Researcher: The binder covers a patch of helices and loops, rich in methionine and cysteine, on a Sphingopyxis metal-binding protein (possibly just one domain of it).

The target sequence is: MTSPMTRRHLLGLVAAGSGMALAACKPSSGPSATGEKDAARAPRVDTANARQMLVYRDPECGCCEAWADIARKADYRVVVEDRADMAAVKVRYGVPARLASCHTAVIGGYAIEGHVPMRHVAKLLRDKPRDIRGIAVPGMPRGSPGMEMPDGSVDAFEVMQFSGDGEISEFRA

The starting design, a 77-residue minibinder, is: DELEEEILFVLKFYKSYKYYYLFTKRQLERLKRNGDPDDEEEIRDLEKRVKDLKKQYKESKKQLKELLKEYKRRKRQ

Computed backbone of the complex, before any changes:
Amino acid sequence: MTSPMTRRHLLGLVAAGSGMALAACKPSSGPSATGEKDAARAPRVDTANARQMLVYRDPECGCCEAWADIARKADYRVVVEDRADMAAVKVRYGVPARLASCHTAVIGGYAIEGHVPMRHVAKLLRDKPRDIRGIAVPGMPRGSPGMEMPDGSVDAFEVMQFSGDGEISEFRA
Amino acid sequence: DELEEEILFVLKFYKSYKYYYLFTKRQLERLKRNGDPDDEEEIRDLEKRVKDLKKQYKESKKQLKELLKEYKRRKRQ
Repeated sequence: MTSPMTRRHLLGLVAAGSGMALAACKPSSGPSATGEKDAARAPRVDTANARQMLVYRDPECGCCEAWADIARKADYRVVVEDRADMAAVKVRYGVPARLASCHTAVIGGYAIEGHVPMRHVAKLLRDKPRDIRGIAVPGMPRGSPGMEMPDGSVDAFEVMQFSGDGEISEFRA
Repeated sequence: DELEEEILFVLKFYKSYKYYYLFTKRQLERLKRNGDPDDEEEIRDLEKRVKDLKKQYKESKKQLKELLKEYKRRKRQ
């Protein structure tokens, strides 16, 4: 019962990119900013201040709260929304089945699938790559953020990126 | 108190692994029914993941049962 003509149309990009008409300037600091040697640390392009992350989960999935708490500690404003139809959520945000995890987060127009380390989330939001729909940690690897085991056991995992056309490759932070 | 915290911790993992195992298994079955040759690598990846998730689900279930048995034993003393 599959429609034979929709393979190419599965790329329904719902990039609800709010057009960022950023005419709002922050008032700059004082005139001689040459004393900003601390800016030699990597500048943070955006701050977690007022950034909202929406985390979708099935109410039967018990593990995503720990990941959401890690995101809150990294200064993201996190709202958790229970959904019975997580497969539909993943299709809406373009998450390939092979990358799927237990929860799907959305922030800055990107999908964050699963137990992604905050370092990778921060890099994604700083770099704002146009060709990437999101990043993922597939499955639920032990030792990933929110999956820390009492006995210290870990699984190897990679953070993957995915594009709107379904291309998948490693996302390095 | 320490035992109760461990029970809640393992229960969280048990629920998450159970949910995601069943979800991933359904996704795998859908891809297999479609029969698209371009999906062969994805099917192999999901087969490996279903196997790993099943193992973690069963292990967490066993851990939860052992903790609940110990909890009941302590409540009788």

How do they meet?

Modeller: The binder's first helix lies across target loops bearing C61, C63, C102, M140 and M147, while its second helix passes target A97 and R98. All structures here are computed rather than measured, so every effect on binding is a prediction.

Researcher: What does Y19H do, in the binder's first helix?

Modeller: The variant is predicted to bind worse. Tyrosine rests against target D58 and C61, whereas histidine reaches only D58. The smaller, more polar ring probably covers this loop less well.

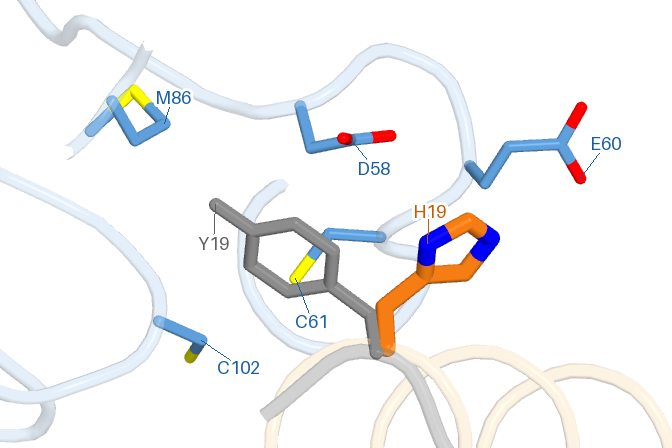
Y19H near target D58, C61 and C102, with the old side chain gray, the new one orange and target residues blue. Dashes in these pictures mark polar contacts in a single prediction; the text goes by what most predictions agree on, which may be fewer bonds.

Researcher: And F23H, a turn further along?

Modeller: The modelled interaction gets weaker. Phenylalanine lies against M86, A87 and K90 on a target helix, a surface that offers plenty of nonpolar carbon. Histidine may be too polar for it, but its placement is too uncertain to say which contacts survive.

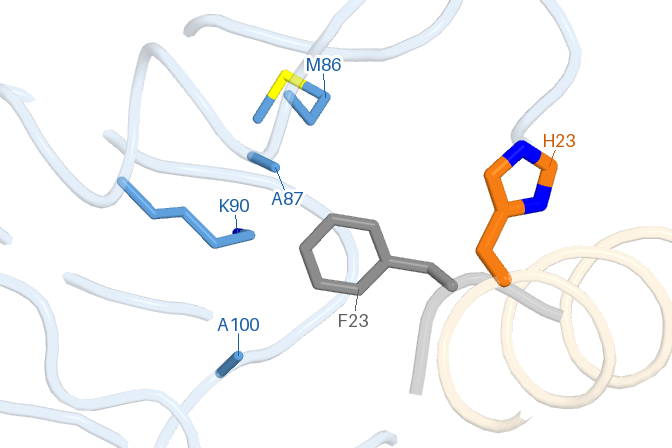
F23H beside target M86, A87, K90 and A100.

Researcher: What about S60Q in the second helix?

Modeller: It is predicted to bind better and becomes the current lead. Serine has no consistent contact with the target, and the longer glutamine only grazes target M149. Meanwhile, binder Y20 loses its hydrogen bond to the target S101 backbone, and binder R49 stops leaning on target R98. These contacts do not explain the gain.

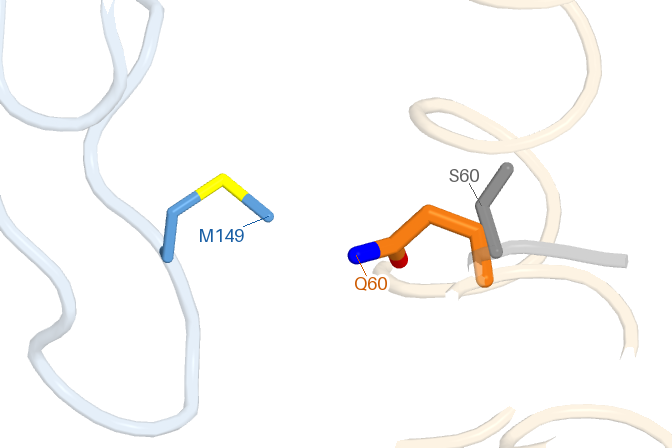
S60Q near target M149.

Researcher: With Q60 in place, how does F13I fare?

Modeller: Predicted binding is about the same, so F13 stays. The ring touches target M147, M149 and P150, while isoleucine keeps only M147, and binder L46 gains contact with target A97. A smaller hydrophobic side chain seems adequate here.

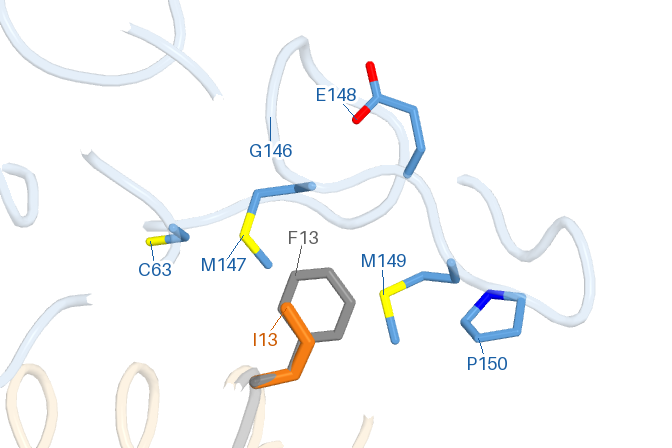
F13I beside target M147, M149 and P150.

Researcher: What happens with Y20I, in the first helix?

Modeller: The modelled interaction is essentially unchanged, and the mutation is not kept. Tyrosine hydrogen-bonds to the target A100 backbone and touches A100, S101, C102, G139 and M140. Isoleucine retains just the nonbonded contact with A100 and S101. Elsewhere, binder S16, F23 and L46 pick up target M140, A100 and R98 respectively, which may make up the difference.

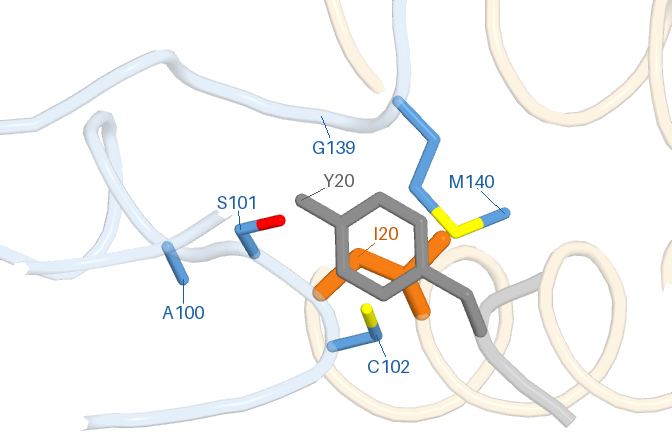
Y20I among target A100, S101, C102, G139 and M140.

Researcher: And K12I?

Modeller: Binding is predicted to be worse. Both side chains sit against target G62, so the contacts give no clear reason. A flexible, charged lysine may suit this spot better than a stiff, branched hydrophobe.

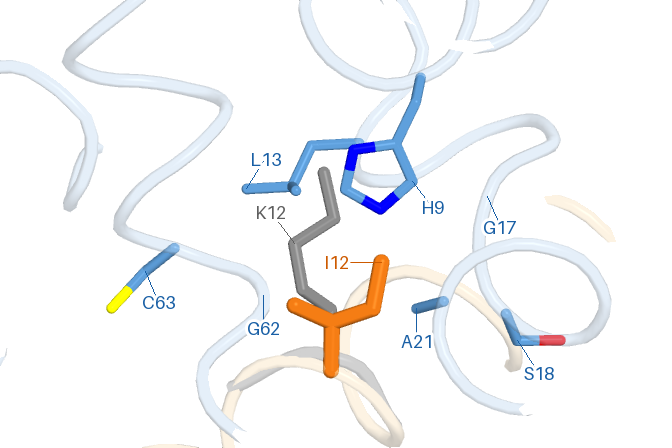
K12I near target G62, C63, H9 and L13, with the old binder overlaid on the new pose.

Researcher: How does F13S compare with the current lead?

Modeller: It weakens the modelled interaction. Where phenylalanine meets target M147, M149 and P150, serine merely brushes the methionines. Since isoleucine is tolerated, the likely problem is the loss of hydrophobic bulk, more than the loss of an aromatic ring.

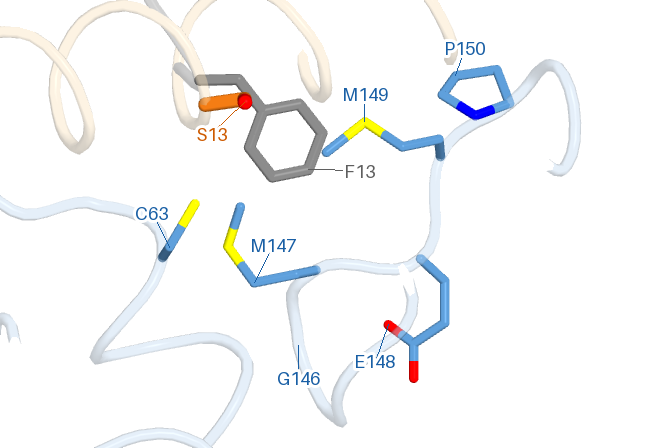
F13S beside target M147, M149 and P150.

Researcher: What does Y20M do?

Modeller: This variant is predicted to bind better, and M20 joins Q60 in the current lead. Methionine gives up tyrosine's hydrogen bond and its contacts with target A100 and G139, but holds S101, C102 and M140. Isoleucine reaches neither C102 nor M140. A flexible, unbranched chain may settle between these sulfur-bearing residues more comfortably than either a rigid ring or a short branched group.

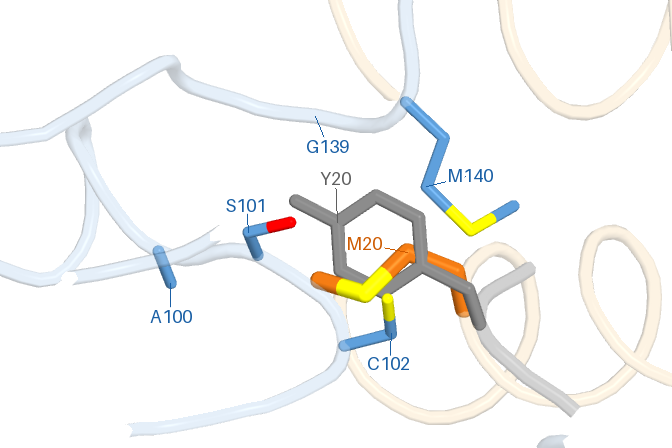
Y20M among target A100, S101, C102, G139 and M140.

Researcher: What about R30A, late in the first helix?

Modeller: Predicted binding hardly moves, and R30 stays. Neither residue makes lasting contact with the target. A salt bridge between binder K15 and target E60 disappears, at no evident cost.

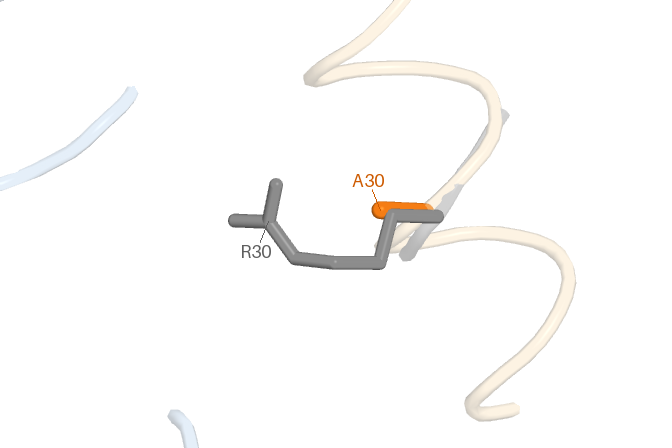
R30A, with no target residue close enough to be drawn.

Researcher: And L46W in the second helix?

Modeller: The modelled interaction gets weaker. Tryptophan touches target A97 just as leucine does, but target R98 loses its salt bridge with binder E41 and its backbone hydrogen bond with binder E42. Binder F13 also loses target C63. The large ring may shift the binder without finding new surface to cover.

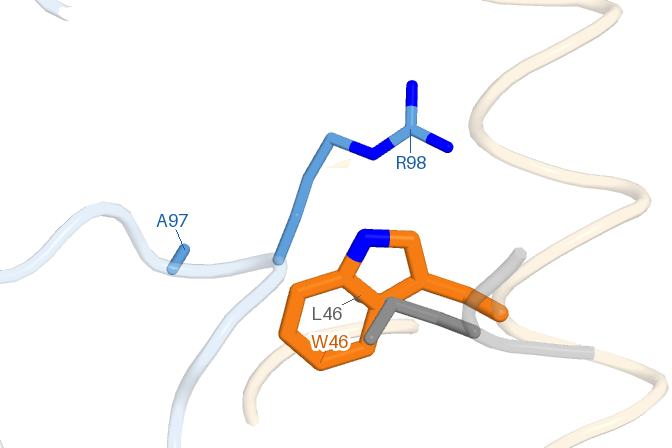
L46W beside target A97 and R98, with the old binder overlaid on the new pose.

Researcher: What comes of S16T+E41D?

Modeller: The pair is predicted to bind worse. Threonine preserves serine's hydrogen bonds to the backbone of target G62 and C63, keeps touching C63 and adds M140. Aspartate, shorter than glutamate, loses the salt bridge to target R98. Elsewhere, binder Y19 gains target C61, and binder K15 loses its salt bridge to target E60. The lost charge pairing is a plausible cause, but neither mutation is tested alone.

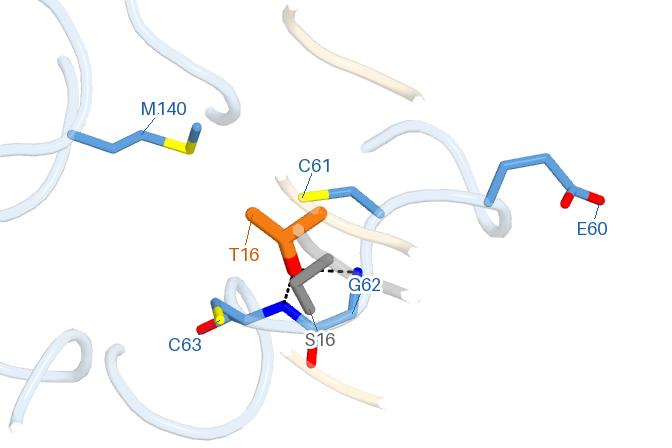
S16T, from S16T+E41D, near target G62, C63 and M140.

Researcher: And F13Y+L46F?

Modeller: This variant is predicted to bind far worse. Tyrosine keeps target M147 and hydrogen-bonds to the E148 backbone, but loses C63 and M149. F46 adds target R98 to leucine's contact with A97, yet R98 loses its salt bridges with binder E41 and D45 and its backbone hydrogen bond with E42. The resemblance to L46W suggests that a ring at 46 disturbs this region, though the new hydroxyl at 13 could contribute too.

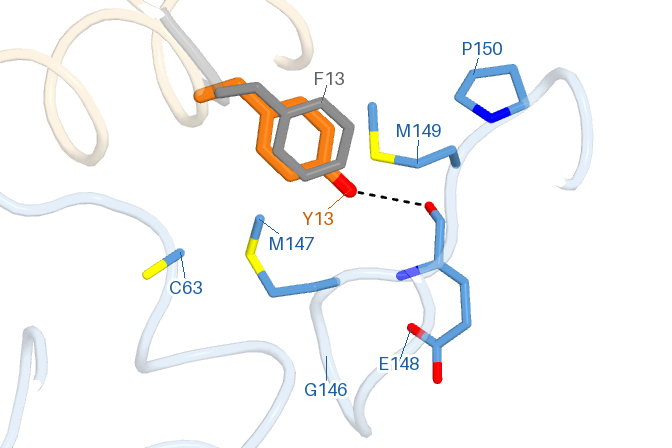
F13Y, from F13Y+L46F, near target C63, M147, E148 and M149.

Researcher: What does Q27D do, in the first helix?

Modeller: The modelled interaction stays about level, so Q27 remains. Glutamine skims target A87 and aspartate skims target A97, while binder F13 loses target C63. Position 27 appears too peripheral for this added charge to matter much.

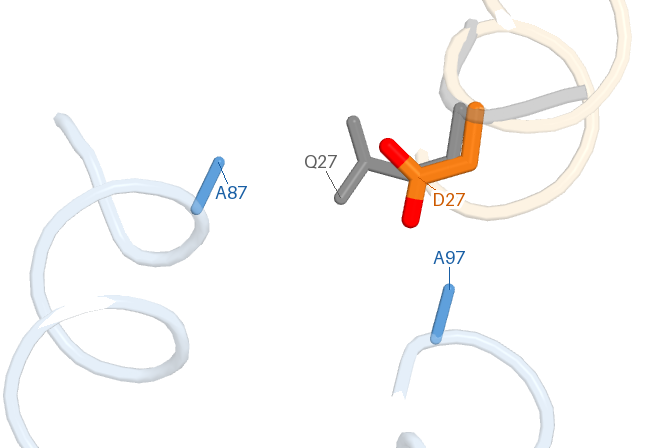
Q27D near target A87 and A97.

Researcher: How about E42V+R49M, both in the second helix?

Modeller: The modelled interaction gets stronger, and both mutations enter the current lead. E42 hydrogen-bonds to the backbone of target A97 and R98, and R49 to that of R98. Those bonds go, but valine still leans on R98, and methionine reaches target P138 and G139. Nonpolar cover of that loop may be worth more than hydrogen bonds for which water competes. Removing binder R49 could also ease repulsion with target R98. The credit cannot be divided between the mutations.

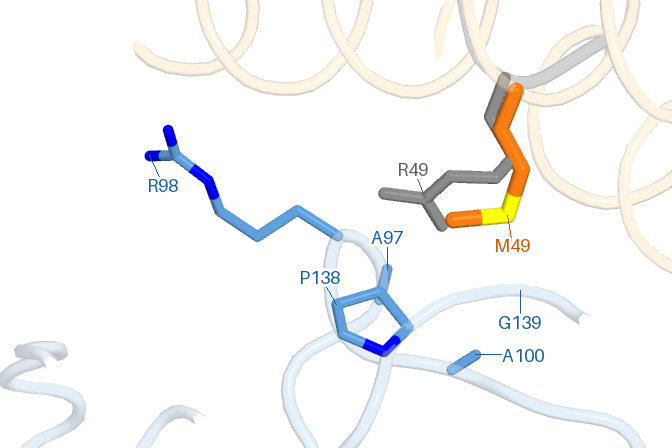
R49M, from E42V+R49M, near target R98, P138 and G139.

Researcher: And Q56N?

Modeller: Binding is predicted to be much the same, and Q56 stays. Glutamine rests against target R142, while the shorter asparagine only grazes R142 and D155. Binder L53 gains contact with target M140, perhaps offsetting the shorter reach.

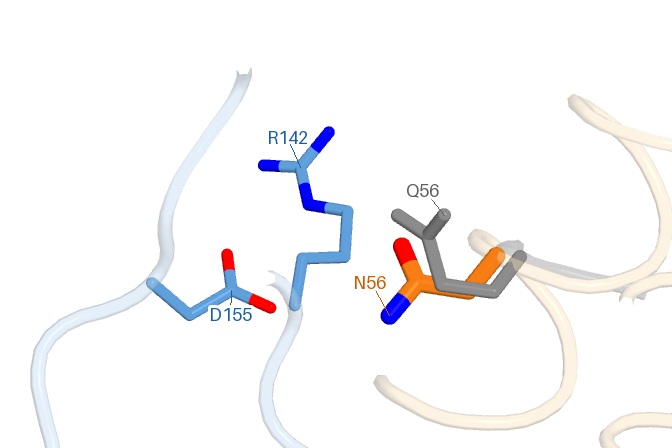
Q56N near target R142 and D155.

Researcher: Which design comes out best overall?

Modeller: The one carrying Y20M+E42V+R49M+S60Q. It is predicted to bind far better than the starting design, and its interface is modelled with confidence.

Its sequence is: DELEEEILFVLKFYKSYKYMYLFTKRQLERLKRNGDPDDEEVIRDLEKMVKDLKKQYKEQKKQLKELLKEYKRRKRQ

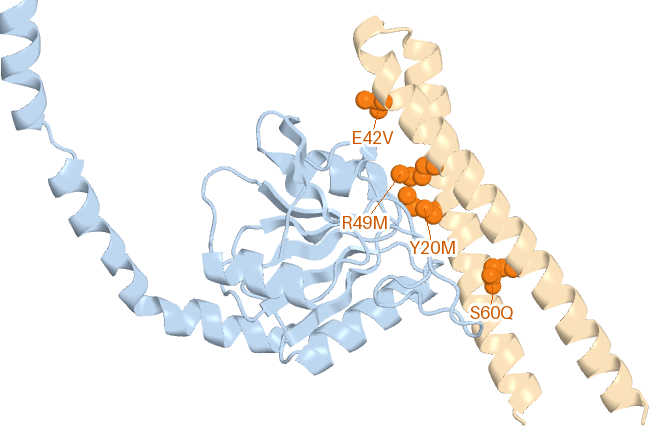
The whole final complex, with the target pale blue, the binder pale orange and side chains that differ from the start as orange spheres.

Researcher: So what does this target want from a binder?

Modeller: The predictions favor a largely hydrophobic face on the first helix. Position 13 needs nonpolar bulk, phenylalanine or isoleucine, against target M147. Position 20 does best with flexible methionine beside target C102 and M140. Tyrosine at 19 and phenylalanine at 23 both do better than histidine, and lysine at 12 does better than isoleucine. Binder S16 and Y17 supply hydrogen bonds to the target backbone, and F9 covers target P150, though none of these is varied alone.

On the second helix, the predictions favor acidic E41 and D45 paired with target R98, a modest leucine at 46 against target A97, and the combination of V42 and M49, the latter reaching target P138 and G139. Glutamine at 60 helps for unclear reasons, while positions 27, 30 and 56 tolerate the mutations tried. They argue against serine at 13, tryptophan and possibly other rings at 46, and changes that cost the salt bridges to target R98.